Biochemist: A glutamine stands out among the greasy helical residues at this site on the target, a bacterial putative pre-16S rRNA nuclease.

The target sequence is MRILALDYGRKRVGVALTDPLAIIAQPLPFMAMHKEIITDIIGLIQDKQVAKIIVGLPLTMKGTDSEMTQEARDFARSIEQACSVPVVLYDERCTSSSANDALLQGNVSRQKRKQLVDSIAASILLQAYLEEHGS

The starting binder is NDEEIKREIEELINEIRRLISELKGPAEGGIEAAETRYKNAKDKDARKALRIHLKLIVRRLRRVVAEQKAQ

In silico complex, binder last:
Amino acid sequence: MRILALDYGRKRVGVALTDPLAIIAQPLPFMAMHKEIITDIIGLIQDKQVAKIIVGLPLTMKGTDSEMTQEARDFARSIEQACSVPVVLYDERCTSSSANDALLQGNVSRQKRKQLVDSIAASILLQAYLEEHGS
Amino acid sequence: NDEEIKREIEELINEIRRLISELKGPAEGGIEAAETRYKNAKDKDARKALRIHLKLIVRRLRRVVAEQKAQ
């Protein structure tokens, strides 16, 4: 049973998918944000026989909601309402911090760092979820 | 440095391949995707991000393999 992870952003949604045994998370091409994105996500869920969806929850460093957090919650609700597959919100703080720490050690520019984190964030988020919740 | 990171990635990929060979179940796609990401990583930062992901994969695989052997 595959697990899908979605890393919400205003311009792009990061996408990662596991193998059928939910052991290894693999990144998929990001999805550009657009009006019909929920329909495209439902199509992906059906095509890959996804059994669970993880949506990253971008809490502030103090663990409170921001405007981005509210948008991610609304995004998850839209998916939940459009299909019968369980949707779980998962805290991005630790995963994003770990990715940023590794990139900072590499002296990467702020703009390039943001691009790299976005492209990989969904797979790291999903892999961390598996480590924490895989049984 | 970047050459050390490359070496670590190659070692992690080899360990993943070994651990997958010990699993009962589908191992297809997991190692090929990692190899493709390594081939396509164009700079040090992409390789550092891949290394983080591969370390998490190894931890997960070791846990699953150990659980299978304990049963």

Structural biologist: That glutamine is the target's Gln127, facing the binder's third helix. The structures are predictions, and every binding outcome is computed from them rather than measured.

Biochemist: What happens to affinity with Leu23Met/Ile57Phe in the binder?

Structural biologist: Predicted affinity falls sharply. Originally, loop residue Leu23 touches the target's Ile23, and third-helix Ile57 meets the target's Ile24 and Gln127. The mutant cannot be placed reliably. A ring may crowd position 57, but either edit could be responsible.

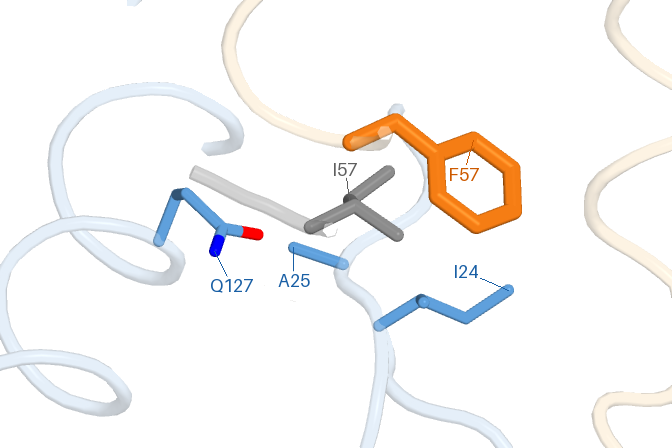
Ile57Phe near the target's Ile24 and Gln127, with the old side chain gray, the new one orange and target residues blue. In every panel, a dashed line is a polar contact in that particular model; some don't hold up in repeat predictions, and the text doesn't count them.

Biochemist: Does the binder attach better after Asp45Glu/Arg63Tyr?

Structural biologist: No, it is predicted to attach less well. In the third helix, residue 45 leaves the target's Leu103 and Val108 and only grazes Lys112 and Leu116. Tyr63 reaches the target's Ser135 but gives up arginine's salt bridge and backbone hydrogen bond to Glu131. The binder's Arg59 loses its bridge there too, possibly adding to the cost.

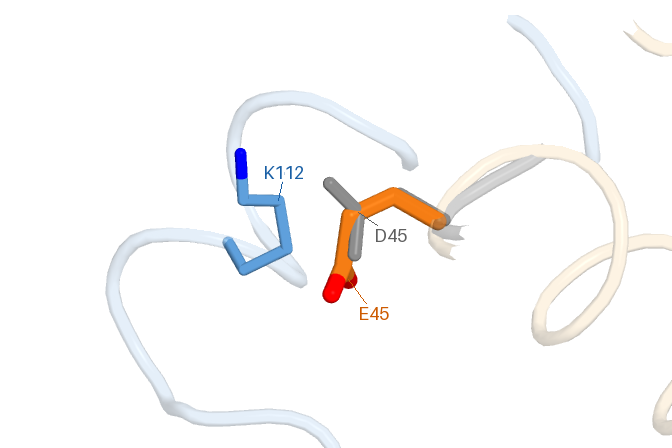
Asp45Glu near the target's Lys112, with the old binder laid onto the new pose.

Biochemist: Does His53Asp raise, lower or preserve binding?

Structural biologist: It lowers predicted binding. Third-helix His53 lies against the target's Ser123, Ile124 and Gln127, hydrogen bonding to Gln127 and the Ala25 backbone. Aspartate makes only a hydrogen bond to Ser123, and the pose shifts. A short, charged side chain probably suits this partly greasy spot poorly.

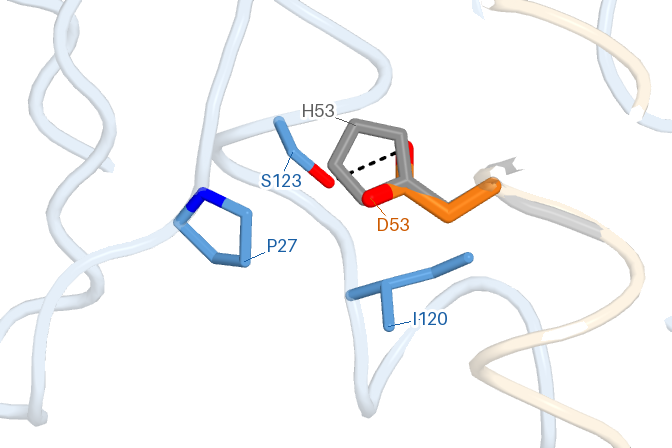
His53Asp near the target's Pro27, Ile120 and Ser123, with the old binder laid onto the new pose.

Biochemist: Might Arg63Ser be expected to bind more poorly?

Structural biologist: No, binding should be similar, though the running best stays the starting design. Serine has no lasting contact with the target, so arginine's bonds to Glu131 appear dispensable.

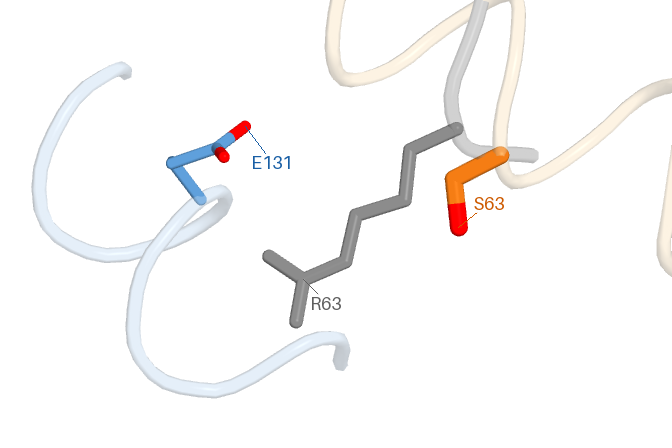
Arg63Ser beside the target's Glu131.

Biochemist: What does Arg63Glu do to affinity?

Structural biologist: Computed affinity falls. The edit puts a negative charge near the target's Glu131. Since serine is tolerated, repulsion is a likelier cause than the missing salt bridge.

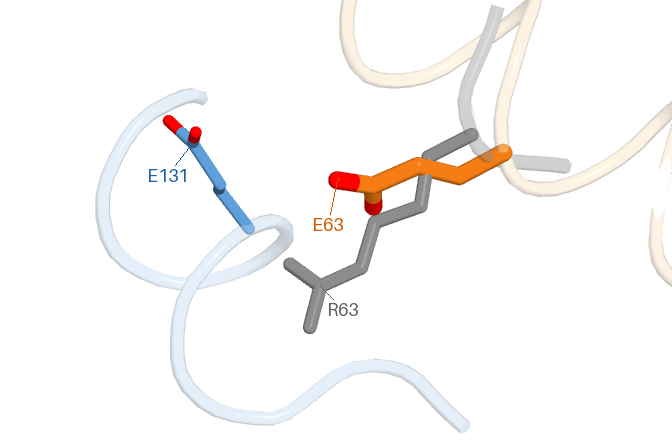
Arg63Glu beside the target's Glu131.

Biochemist: Is attachment better with Lys24Phe/Arg37Leu?

Structural biologist: No, it is predicted to be much poorer. Beforehand, loop residue Lys24 skims the target's Leu21, and second-helix Arg37 rests against the target's Pro27. Both edits replace a positive charge with a hydrophobic group, but no dependable pose emerges to explain the loss.

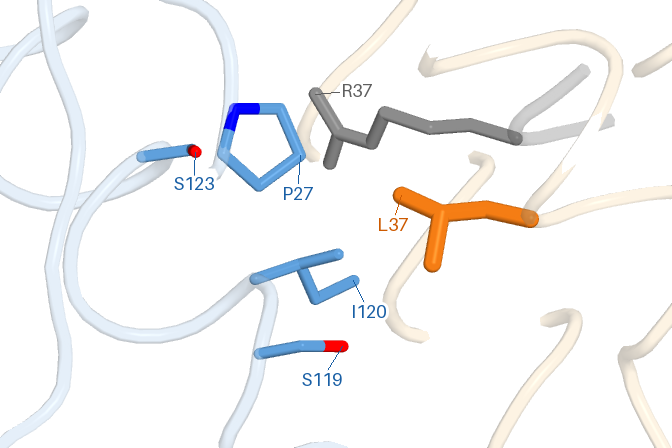
Arg37Leu near the target's Pro27, Ile120 and Ser123.

Biochemist: Is binding raised, lowered or preserved by Asp45Leu/Leu61Met?

Structural biologist: It is preserved in the prediction, and neither edit is kept. Residue 45 trades the target's Leu103 and Val108 for Leu116, a natural partner for leucine. Further along that helix, Leu61 lies against the target's Ile23, whereas methionine only brushes Ile23 and Ile24. A gain and a loss may cancel.

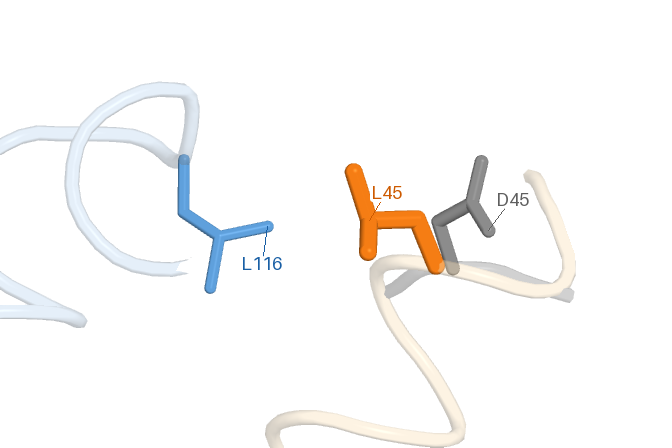
Asp45Leu beside the target's Leu116, with the old binder laid onto the new pose.

Biochemist: Would you expect poorer binding from Ile31Glu?

Structural biologist: No, it should bind better, and it becomes the running best. Neither side chain at this second-helix position holds a target contact. Elsewhere, the binder's Ile52, Leu56 and Arg59 gain contacts with the target's Leu103, Ala99 and Ser98, respectively. The benefit seems indirect, and the contacts don't reveal its cause.

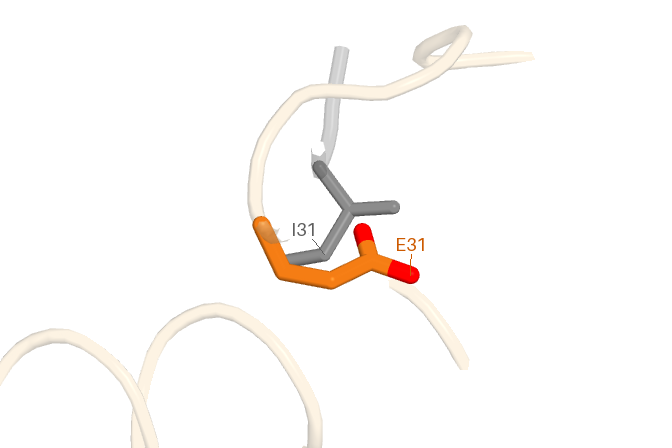
Ile31Glu, with no target residue close enough to be drawn.

Biochemist: How does affinity respond to adding Gly30Met?

Structural biologist: Modelled affinity falls. In the second helix, Gly30 scarcely reaches the target's Ile24 and Gln26. Methionine presses against Asp19 and Ile24, but the binder's Leu23, Ile52 and Leu56 each lose a hydrophobic contact. The added bulk may disturb the fit elsewhere.

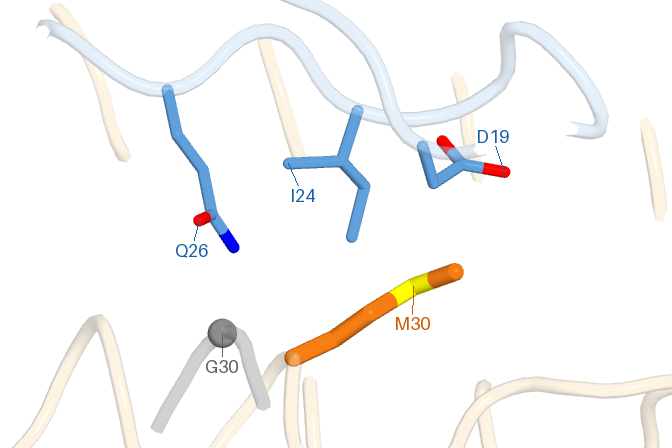
Gly30Met near the target's Asp19, Ile24 and Gln26.

Biochemist: Does the Ile52Val mutant attach better?

Structural biologist: Yes, the prediction says it does, making it the running best. This third-helix residue keeps the target's Leu103 and Val108 and adds Gly106. The smaller side chain may nestle closer, although the binder's Leu23 loses its contact and Arg59 its salt bridge.

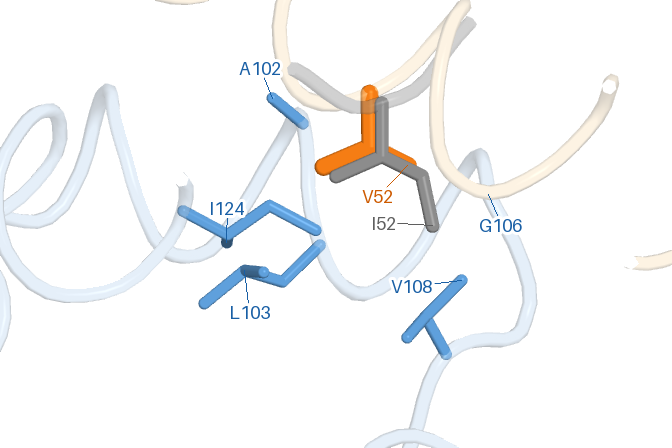
Ile52Val near the target's Leu103, Gly106 and Val108.

Biochemist: Which way does Lys55Pro/Leu56Met move binding, if at all?

Structural biologist: It greatly lowers predicted binding. Residue 55 loses its faint touch on the target's Gln105. Residue 56 keeps the target's Gln127 and Ala128 but exchanges Ala99 and Ala102 for Ile124, while the binder's His53 loses hydrogen bonds to Ser123 and Gln127. Proline cannot donate a backbone hydrogen bond and may distort the third helix, though its effect isn't isolated.

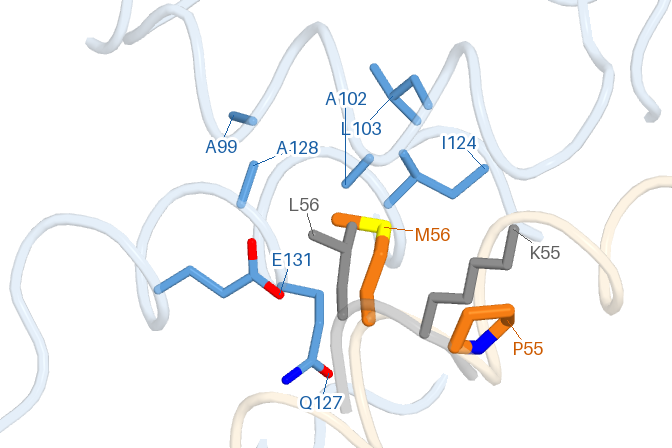
Lys55Pro/Leu56Met near the target's Ala99, Ala102, Ile124, Gln127 and Ala128.

Biochemist: Might Ala33Trp/Glu67Asp bind more poorly?

Structural biologist: Yes, poorer binding is expected. Second-helix Ala33 just reaches the target's Gln26, while tryptophan covers Ile24, Gln26 and Pro27, and the binder's Arg37 moves from Pro27 to Ile120. Near the binder's end, residue 67 loses a marginal contact with the target's Ser135. The big ring may displace its neighbour, but I can't separate the edits.

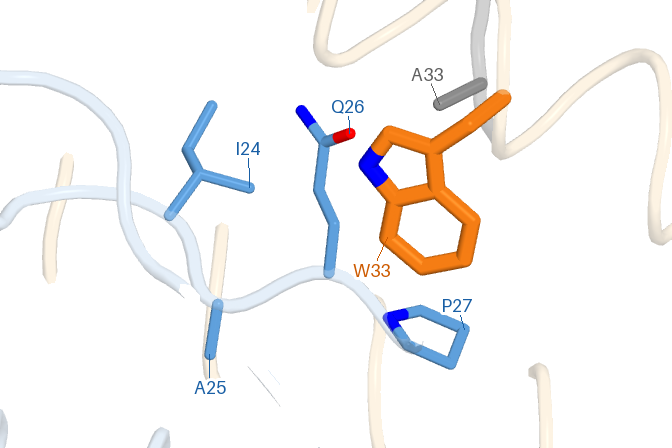
Ala33Trp near the target's Ile24, Gln26 and Pro27.

Biochemist: What happens to affinity when Ala27Leu/His53Leu is introduced?

Structural biologist: Predicted affinity rises, and the pair joins the running best. Loop residue 27 goes from grazing the target's Ile24 to lying against Asp19, Ile23 and Ile24. Leu53 gives up histidine's hydrogen bonds but stays against the target's Ser123, Ile124 and Gln127 and adds Ile120. Given the aspartate result, filling this spot may matter more than hydrogen bonding, though Leu27 could supply the gain.

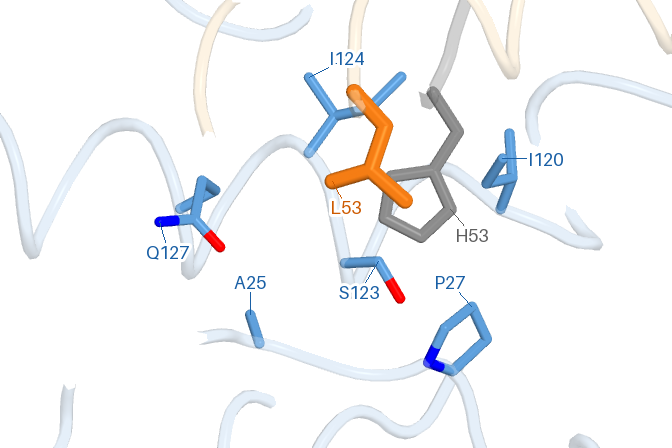
His53Leu near the target's Ile120, Ser123, Ile124 and Gln127.

Biochemist: Does Ala49Glu/Leu56His make the binder attach better?

Structural biologist: No, predicted attachment is far weaker, with no trustworthy pose. In the running best, third-helix Ala49 meets the target's Ile120, and Leu56 its Gln127. Polar groups may be unwelcome along this largely hydrophobic face, whichever edit dominates.

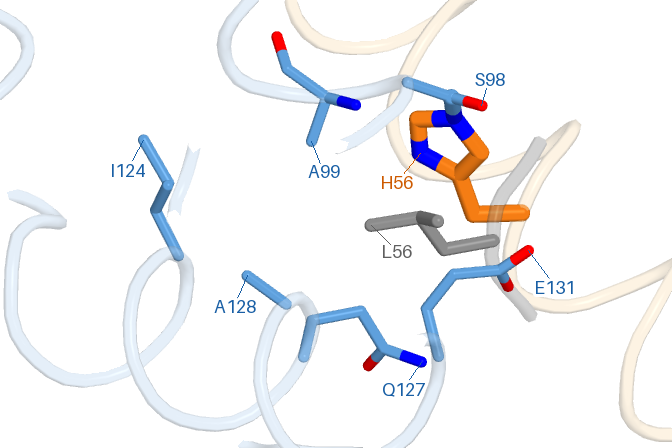
Leu56His near the target's Ala99, Ile124 and Gln127.

Biochemist: Does Leu61Tyr raise binding, lower it or leave it alone?

Structural biologist: It lowers computed binding steeply. Tyrosine touches the target's Ile23 and Ile24 just as leucine does, but the binder's Arg59 loses its salt bridge to Glu131, and Arg63 its backbone hydrogen bond there. The ring may nudge the helix, whereas flexible methionine is tolerated in its paired mutant. The contacts don't fully explain so large a drop.

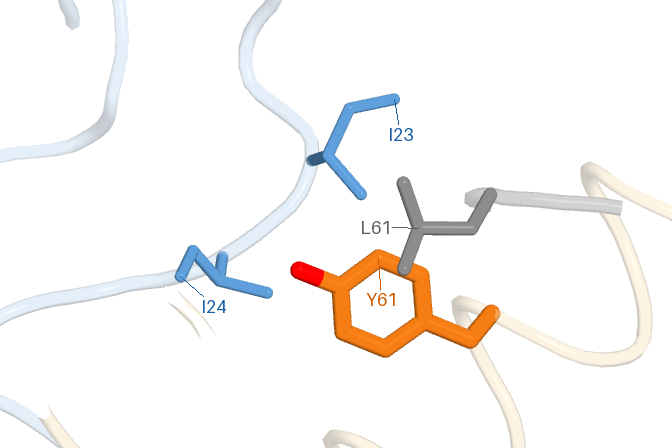
Leu61Tyr beside the target's Ile23 and Ile24.

Biochemist: Should we expect Arg37Phe/Ala49Pro to bind more poorly?

Structural biologist: No, it should bind better, and both edits are kept. Residue 37 moves from the target's Pro27 to Gln26, while Pro49 retains alanine's contact with Ile120. The pose shifts: the binder's Ile20 and Asp43 gain the target's Ile24 and Leu116, and Leu27 swaps Ile23 for Leu21. Proline may be easier to accommodate early in the third helix than at position 55, but neither edit can take the credit alone.

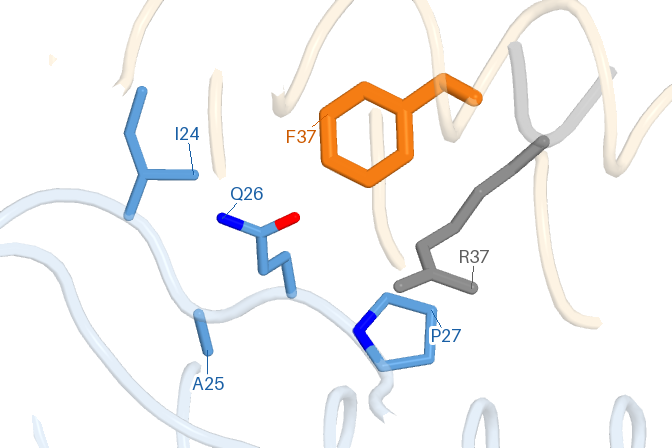
Arg37Phe near the target's Ile24, Gln26 and Pro27.

Biochemist: Which design is best overall?

Structural biologist: That one, Ala27Leu/Ile31Glu/Arg37Phe/Ala49Pro/Ile52Val/His53Leu. It has a confidently modelled interface and is predicted to bind far better than the start.

Its sequence is NDEEIKREIEELINEIRRLISELKGPLEGGEEAAETFYKNAKDKDARKPLRVLLKLIVRRLRRVVAEQKAQ

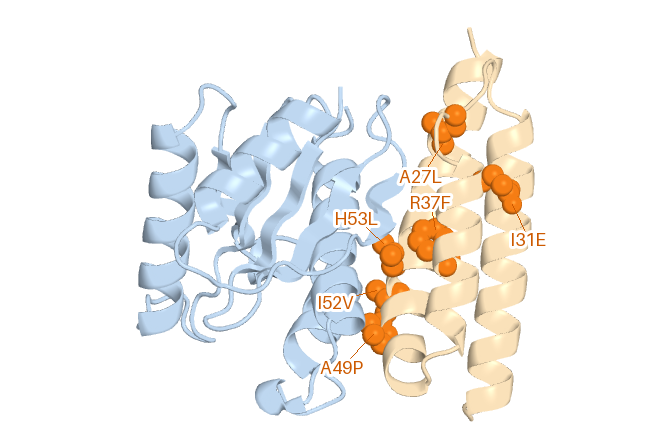
The whole final complex, with the target pale blue, the binder pale orange and side chains that differ from the start as orange spheres.

Biochemist: So what does this target want from a binder?

Structural biologist: The predictions favor a third helix that presents compact hydrophobic side chains. The binder's Pro49, Val52, Leu53 and Leu56 cover the target's Ala99, Ala102, Ile120, Ser123, Ile124 and Gln127. The binder's Leu27, Ile57, Leu61 and Val64 gather around the target's Ile23 and Ile24, while Ala33 and Phe37 meet its Gln26.

At the rim, the binder's Arg60 hydrogen bonds to the backbone of the target's Ala22 and Ile23, and Arg59 and Arg63 pair with its Glu131, although position 63 can be neutral. Away from the interface, glutamate is favored over isoleucine at binder position 31.

The predictions argue against negative charge at binder positions 53 and 63, methionine's bulk at 30 and tyrosine at 61. Less certainly, since these edits come in pairs, they disfavor large rings at 33 and 57, polar groups at 49 and 56, and proline at 55.